Substitutions in a nanobody against an Rv2175c wHTH domain protein

The target, a DNA-binding protein Rv2175c wHTH domain-containing protein from Pseudonocardiales, or possibly one domain of it: MSENVSRPVSTGFFSIREVGWILGVDASEVSRLIRVGVLPAVRRRGRLVVPAHAVARLLPAPGDGGQR

The starting nanobody (VHH): EVKLVESGGGLVQPGGSLRLSCAASGRTDDVIAMGWYRQTPGKQRDLVAGINSGGRPTYGDSVKGRFTISRDNTKNTVYLQMNSLKPEDTAVYYCAAPEDNLDILDFTRYWGQGTQVTVSS

Predicted starting complex, target first:
């Protein structure tokens, strides 16, 4: 097994599926948040994507302990 | 910095099963999700399965019902149980962990080195 460490990847955008993964919601809720203007979205190469910083603003408190 | 180590790949016949593991170490306090991507030659990596800090799984359409992601929070380890494997599941599988770093105002996404899964008769 290699000792290579993981390299950080600079993230600018997430796909709809990735946003759902990070926020813990299904794709229809992500689409709703975009539709009502809570999440910005842009089209890149035919795919709707969301800026990573916008996703970070919506992170819920984990269960009972994730206050910021 | 987060270090991700994948294991569990291999050669398997169609219909078989494999279980992938991804152990996270280092500064894992800000890791908000862990998941698996896969990449076939000539294509971009695509999210196959993910699990967030609350334990909710997300799956790609082609693997729903066949793959199961789970997390052991005491070991910072995520597992991907892959059942009913098909030749089209052949790919390099990468563990990924987005991390919310408040000091940078953006996510950092860490990747492992990848583990090969080959499904061939």
């Amino acid at each position: 097994m290699s000792e290579n460490v993981s390299r950080p990847v600079s993230t600018g955008f997430f796909s709809i599926r990735e946003v759902g993964w990070i926020l813990g919601v299904d794709a229809s809720e992500v689409s709703r948040l975009i539709r009502v203007g809570v999440l910005p979205a842009v089209r890149r190469r035919g795919r709707l994507v969301v800026p990573a910083h916008a996703v970070a603003r919506l992170l819920p408190a984990p269960g009972d302990g994730g206050q910021r | 910095e987060v270090k991700l180590v994948e294991s569990g790949g291999g050669l398997v016949q169609p219909g078989g099963s494999l279980r992938l593991s991804c152990a996270a170490s280092g500064r894992t306090d800000d890791v908000i999700a862990m998941g698996w991507y896969r990449q076939t030659p000539g294509k971009q990596r695509d999210l196959v399965a993910g699990i967030n800090s609350g334990g909710r799984p997300t799956y790609g359409d082609s693997v729903k019902g066949r793959f199961t992601i789970s997390r052991d929070n005491t070991k910072n380890t995520v597992y991907l149980q892959m059942n009913s494997l098909k030749p089209e599941d052949t790919a390099v599988y990468y563990c990924a962990a987005p991390e919310d770093n408040l000091d940078i105002l953006d996510f950092t996404r860490y990747w492992g080195q990848g583990t090969q899964v080959t499904v061939s008769s």

The site spans two helical stretches of the target and their neighbouring loops. Target Trp21 lies among binder Ala33, Tyr37, Leu47, Thr58 and Pro98, while the binder's CDR3 covers a nonpolar patch that includes target Phe14, Ile22, Val55, Ala56 and Leu59. Numbering is sequential along each chain rather than by an antibody scheme, and residues belong to the binder unless marked as the target's. Every structure and outcome here reflects a computed view of the interface, not a laboratory measurement.

1. Q: This mutant has isoleucine in place of Gly50 and tyrosine in place of Asn52, both in CDR2. Gly50 grazes target Trp21, and Asn52 rests on target Gly24. How does it stack up on predicted binding against the incumbent, the best design so far? A: Far behind, so the starting design stays. No reliable pose emerges, perhaps because the larger side chains crowd the target helix.

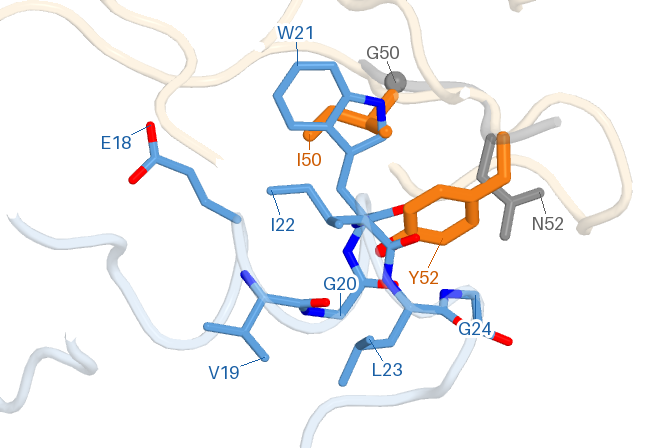
Ile50 and Tyr52 overlaid on the earlier pose near target Trp21 and Gly24, with old side chains gray, new ones orange and target residues blue. Only one of the repeated predictions is pictured each time, with dashes for its possible hydrogen bonds; only those that persist from model to model count as bonds in the text.

2. Q: In CDR3, Phe107 contacts target Phe14, Ile22, Ala52, Val55, Ala56 and Leu59. With leucine in its place, would predicted binding be weaker or stronger? A: Stronger, most likely, and this mutant becomes the incumbent. Leu107 keeps target Phe14, Ile22, Val55 and Ala56. A smaller, branched side chain may fit this nonpolar patch more comfortably than a rigid ring, even though it reaches less of it.

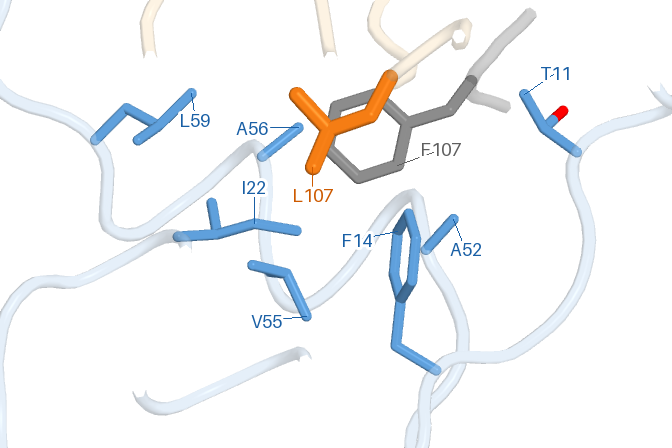
Leucine in place of Phe107, among target Phe14, Ile22, Val55 and Ala56.

3. Q: In CDR2, Asn52 rests on target Gly24 and Tyr59 brushes target Arg17. Do lysine in place of Asn52 and tryptophan in place of Tyr59 favour or disfavour modelled binding? A: They strongly disfavour it. The binder cannot be placed with confidence. Lysine may be too long for this spot, though tryptophan could also be responsible.

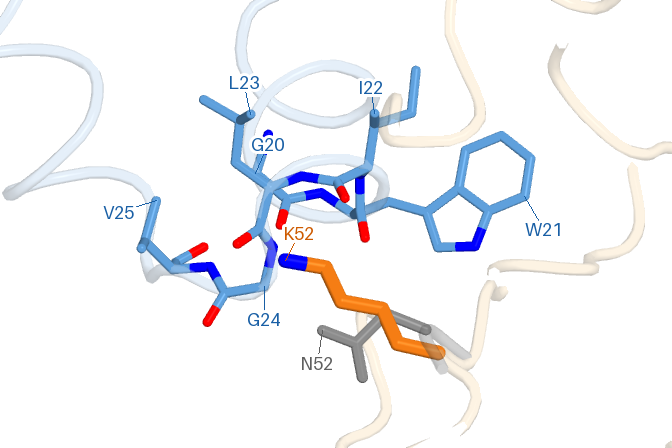
Lys52 overlaid on the earlier pose, near target Gly24 and Val25.

4. Q: Ile32 in CDR1 leans on target Leu59, and Gly50 grazes target Trp21. Do leucine in place of Ile32 and alanine in place of Gly50 compromise predicted recognition? A: Yes, severely. The complex has no dependable arrangement. Even a methyl group may be too much at position 50, or the altered branching at 32 may fit poorly.

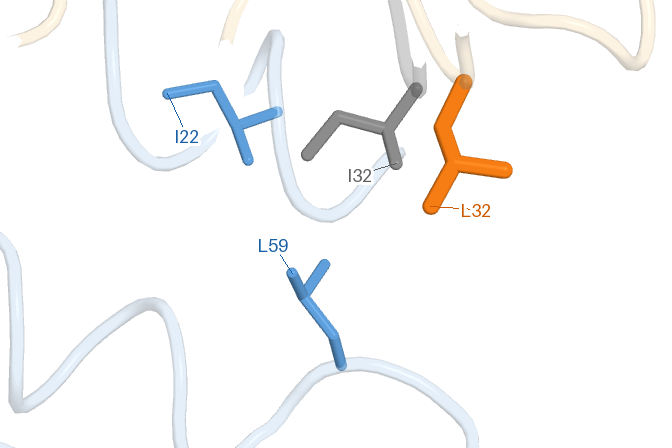
Leu32 overlaid on the earlier pose, near target Ile22 and Leu59.

5. Q: In CDR1, Ala33 lies against target Trp21, and Met34 makes a backbone hydrogen bond to it. Isoleucine in place of Ala33, with glycine in place of Met34: predicted gain, loss or wash? A: A large loss, with no trustworthy pose. Isoleucine may crowd the tryptophan, while glycine removes a side chain that usually supports a nanobody's core.

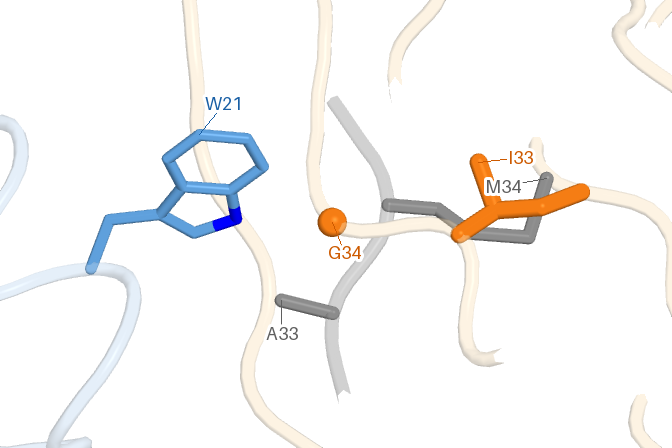
Ile33 and Gly34 overlaid on the earlier pose, beside target Trp21.

6. Q: Thr58 in CDR2 touches target Arg17 and Trp21, and Pro98 in CDR3 touches target Trp21 and Ile22. With tyrosine in place of Thr58 and asparagine in place of Pro98, how does modelled binding compare with the incumbent's? A: It falls far behind, and the placement is uncertain. Added bulk at 58 or the loss of proline's rigid, nonpolar ring could disturb the enclosure of target Trp21.

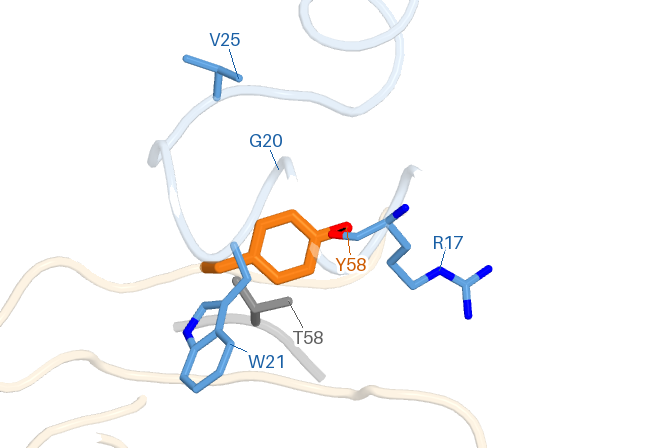
Tyrosine in place of Thr58, near target Arg17 and Trp21.

7. Q: Arg109 in CDR3 lies against target Phe14 and forms a salt bridge with target Glu18. Would glycine in its place make predicted binding weaker or stronger? A: Much weaker, most likely. This substitution alone leaves no credible pose. Having no side chain may uncover nonpolar surface and loosen CDR3, so the lost charge need not be the cause.

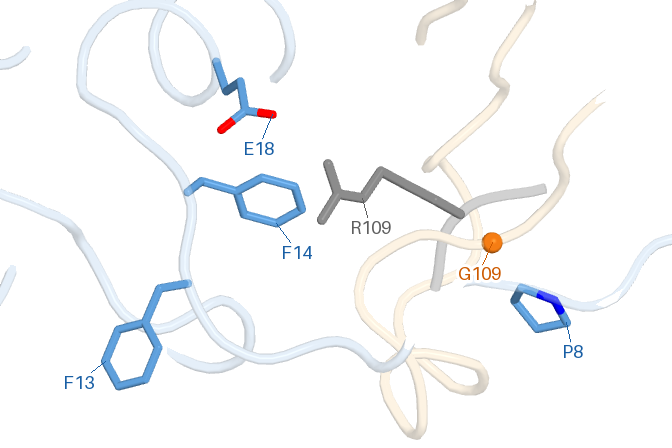
Gly109 overlaid on the earlier pose, near target Phe14 and Glu18.

8. Q: Gly50 skims target Trp21, while Arg56 in CDR2 runs along target Gly24, Val25 and Asp26. Do alanine in place of Gly50 and histidine in place of Arg56 favour or disfavour computed binding? A: They disfavour it heavily, leaving the pose unresolved. Crowding at 50 is again plausible, but the shorter histidine may also fail to reach the target loop.

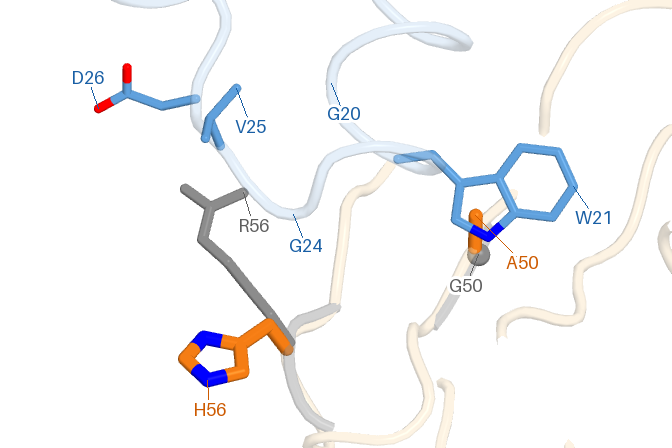
Ala50 and His56 overlaid on the earlier pose, near target Trp21, Val25 and Asp26.

9. Q: Gly50 and Asn52 face target Trp21 and Gly24, respectively. Do glutamate in place of Gly50 and glycine in place of Asn52 compromise modelled recognition? A: Yes, badly. No convincing complex forms in the prediction. Glutamate may force bulk and charge against the tryptophan, while glycine gives up the side chain at 52.

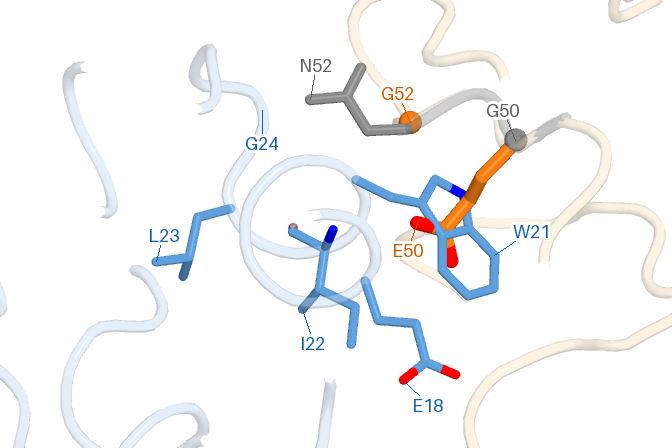
Glu50 and Gly52 overlaid on the earlier pose, near target Glu18, Trp21 and Gly24.

10. Q: In CDR1, Asp30 has no lasting target contact, and Ile32 leans on target Leu59. Glycine in place of Asp30, with valine in place of Ile32: predicted gain, loss or wash? A: A gain, and both pass into the incumbent. Gly30 still has no steady partner, Val32 keeps target Leu59, and Leu107 now reaches that leucine too. A trimmer CDR1 may let the loops settle more snugly, though neither substitution can be credited alone.

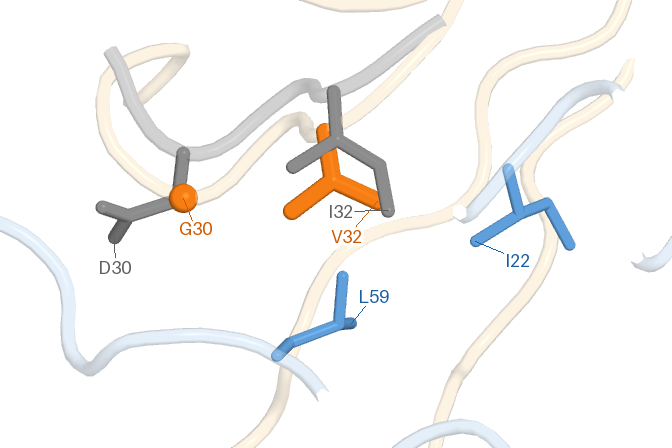
Gly30 and Val32, shown with target Ile22 and Leu59.

11. Q: Ala96 in CDR3 just reaches target Trp21, and Leu107 covers the nonpolar patch. With isoleucine in place of Ala96 and phenylalanine in place of Leu107, how does predicted binding stack up against the incumbent's? A: Far behind. Ile96 presses on target Trp21 and Phe107 adds target Ala52. However, Asp100 loses a salt bridge to target Arg68, and Asp106 loses a hydrogen bond to the backbone of target His53. The extra bulk may displace the rest of CDR3.

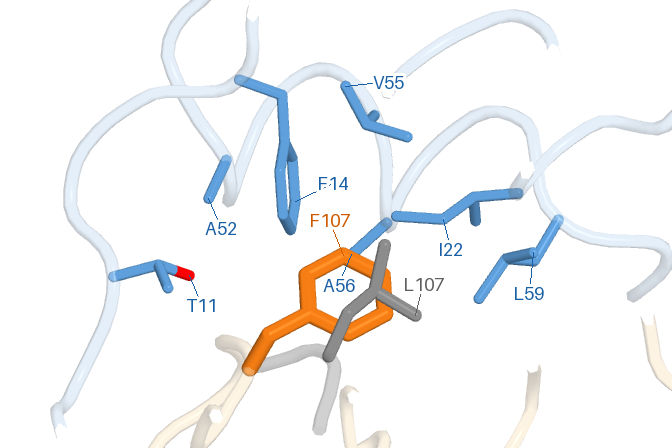
Phenylalanine in place of Leu107, among target Phe14, Ile22, Ala52 and Leu59.

12. Q: Thr108 in CDR3 has no consistent target partner, while Arg109 engages target Phe14 and Glu18. Would isoleucine in place of Thr108 and lysine in place of Arg109 make modelled binding weaker or stronger? A: Much weaker, most likely. The pose shifts, with Ile108 against target Phe14 and Trp21 and Lys109 only brushing target Arg7. Leu102 and Leu107 gain contacts, but Pro98 leaves target Ile22, and Asp100 leaves target Leu59 and Arg68. The new nonpolar side chain may draw CDR3 into a poorer arrangement.

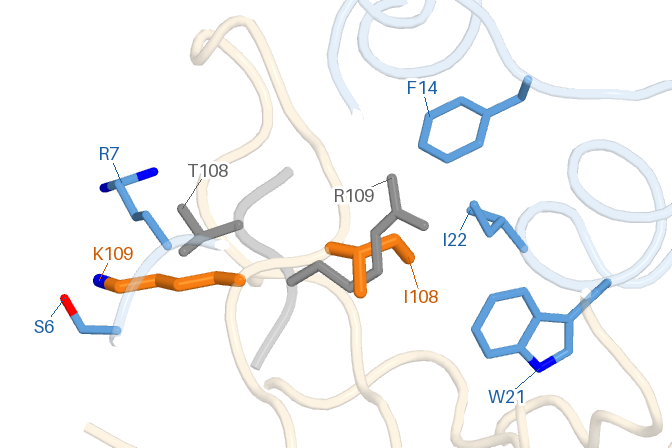
Ile108 and Lys109 near target Arg7, Phe14 and Trp21, with the old binder overlaid on the new pose.

13. Q: Ala33 sits against target Trp21, which Ala96 touches lightly. Do glutamate in place of Ala33 and serine in place of Ala96 favour or disfavour predicted binding? A: They strongly disfavour it, and no reliable placement remains. Burying charged or polar groups beside the ring probably costs their interactions with water and returns little.

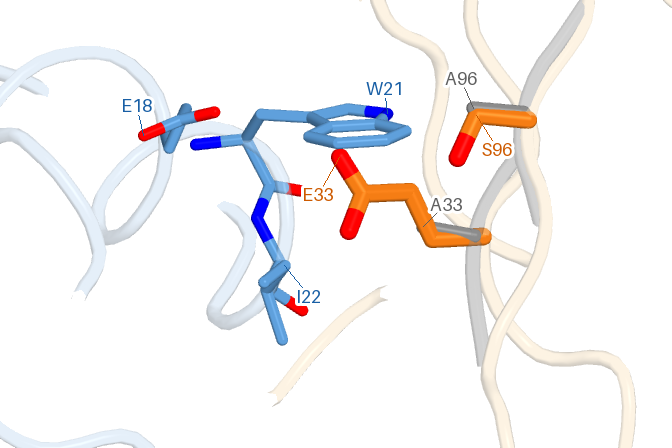
Glu33 and Ser96 overlaid on the earlier pose, near target Glu18, Trp21 and Ile22.

14. Q: Gly50 grazes target Trp21, and Leu105 in CDR3 skims target His53, Ala56 and Arg68. Do asparagine in place of Gly50 and isoleucine in place of Leu105 compromise computed recognition? A: Yes, severely. As with the earlier replacements of Gly50, the pose becomes uncertain. That suggests there is no room for a side chain, although each replacement comes with a second substitution.

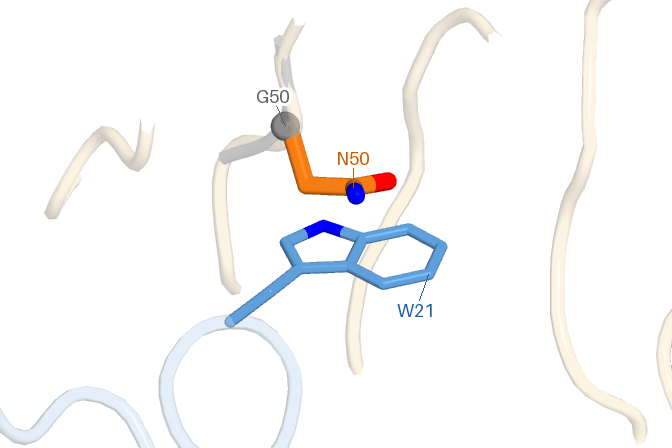
Asn50 overlaid on the earlier pose, beside target Trp21.

15. Q: Asp106 in CDR3 rests on target His53 and hydrogen-bonds to its backbone, while Leu107 covers the nonpolar patch. Leucine in place of Asp106, with phenylalanine in place of Leu107: predicted gain, loss or wash? A: A large loss. Leu106 merely brushes target Ser10, Phe107 trades target Val55 for target Ala52, and Asp100 loses target Leu59 and Arg68. Phenylalanine probably contributes, since mutant 2 shows a preference for leucine there.

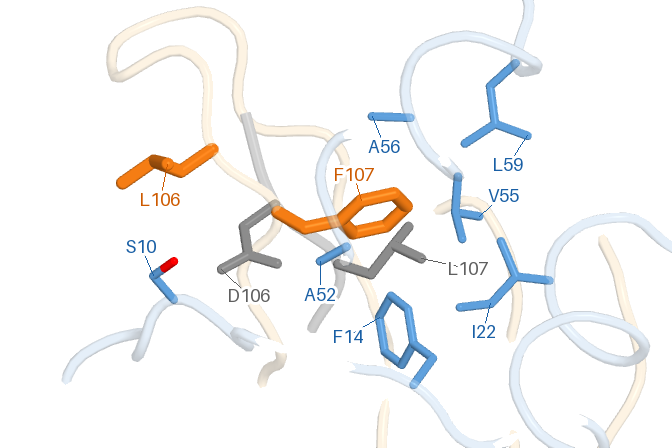
Leu106 and Phe107, with target Ser10, Phe14, Ile22 and Ala52.

16. Q: This mutant has only methionine in place of Asp106, the partner of target His53. How does it stack up against the incumbent on predicted binding? A: Roughly level, and the incumbent keeps Asp106. Met106 makes only glancing contact with target Val9 and Thr11, so the hydrogen bond to target His53 appears dispensable.

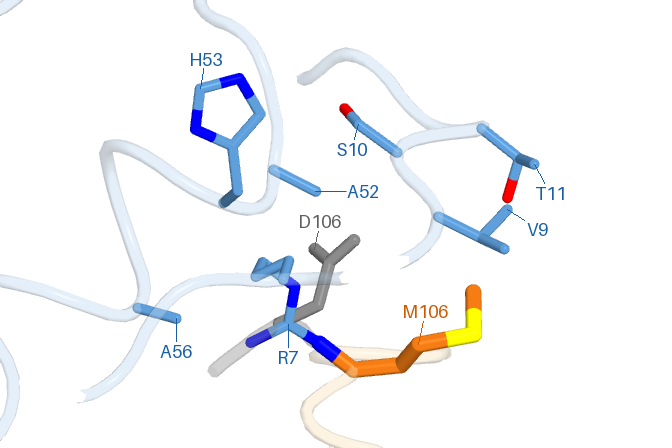
Methionine in place of Asp106, with target Val9, Thr11 and His53.

17. Q: In CDR3, Asp100 touches target Leu59 and forms a salt bridge with target Arg68; Arg109 does likewise with target Phe14 and Glu18. With leucine in place of each, would predicted binding be weaker or stronger? A: Stronger, most likely, and this mutant becomes the incumbent. Leu100 rests on target Ala56, Leu109 lightly touches target Phe14 and Trp21, and Leu105 gains target Arg57. Nonpolar packing seems to outweigh the lost salt bridges, which often contribute little when exposed to water. Each leucine's share is unknown.

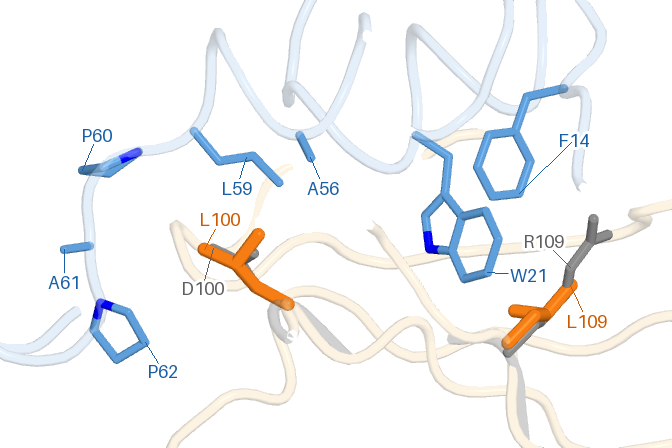
Leu100 and Leu109, with target Phe14, Trp21, Ala56 and Leu59.

18. Q: Gly54 in CDR2 has no regular target contact, while Leu107 meets target Phe14, Ile22, Val55, Ala56 and Leu59. Do tyrosine in place of Gly54 and histidine in place of Leu107 favour or disfavour modelled binding? A: They disfavour it heavily. The pose shifts, Tyr54 finds no steady partner, and His107 only grazes target Thr11. Leu105 loses target Arg57, and Asp106 loses target His53. The likelier cause is histidine's polar ring, a poor match for the nonpolar patch.

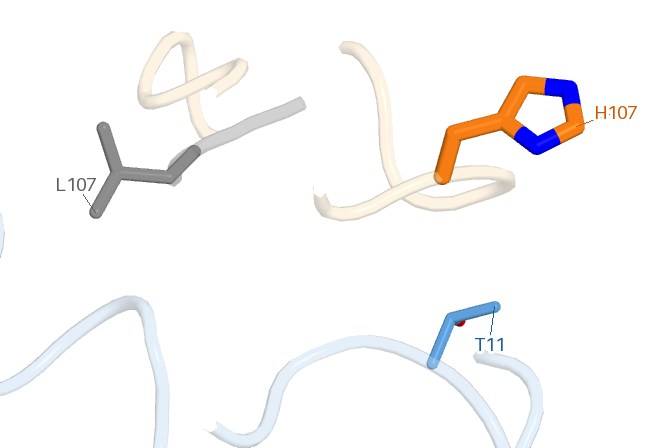
His107 near target Thr11, with the old binder overlaid on the new pose.

The best design overall is mutant 17: EVKLVESGGGLVQPGGSLRLSCAASGRTDGVVAMGWYRQTPGKQRDLVAGINSGGRPTYGDSVKGRFTISRDNTKNTVYLQMNSLKPEDTAVYYCAAPELNLDILDLTLYWGQGTQVTVSS

It carries Gly30, Val32, Leu100, Leu107 and Leu109. Its predicted binding is far better than the starting design's, and the modelled interface is moderately confident.

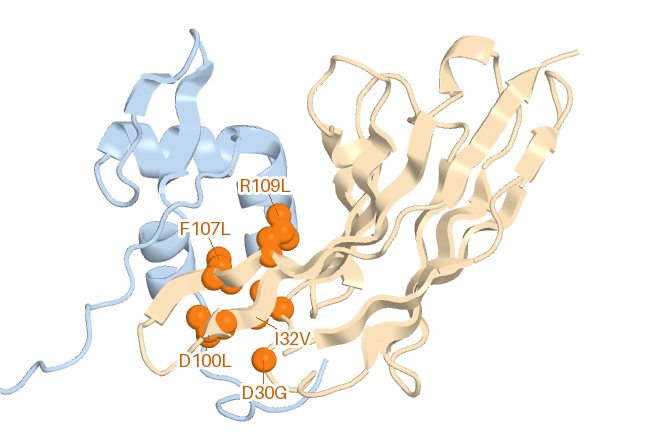
The whole final complex, with the target pale blue, the binder pale orange and side chains that differ from the start as orange spheres.

The predictions favour a close fit around target Trp21, built from Ala33, Tyr37, Leu47, Thr58 and Pro98, with backbone hydrogen bonds from Met34 and Ile51. Tyr37 also hydrogen-bonds to target Glu18, while Asn52 and Arg56 cover target Gly24. Glycine at 50 and alanine at 33 and 96 look worth keeping, with bulk or charge there best avoided, although that evidence comes from paired substitutions.

Across the nonpolar patch, the predictions favour medium-sized aliphatic side chains. The clearest case is leucine at 107, preferred to phenylalanine and apparently to histidine. Valine at 32 and leucines at 100 and 109 also belong to favoured combinations. Position 106 tolerates methionine, and the CDR3 salt bridges can give way to nonpolar packing, but glycine at 109 and the pairing of Ile108 with Lys109 are strongly disfavoured.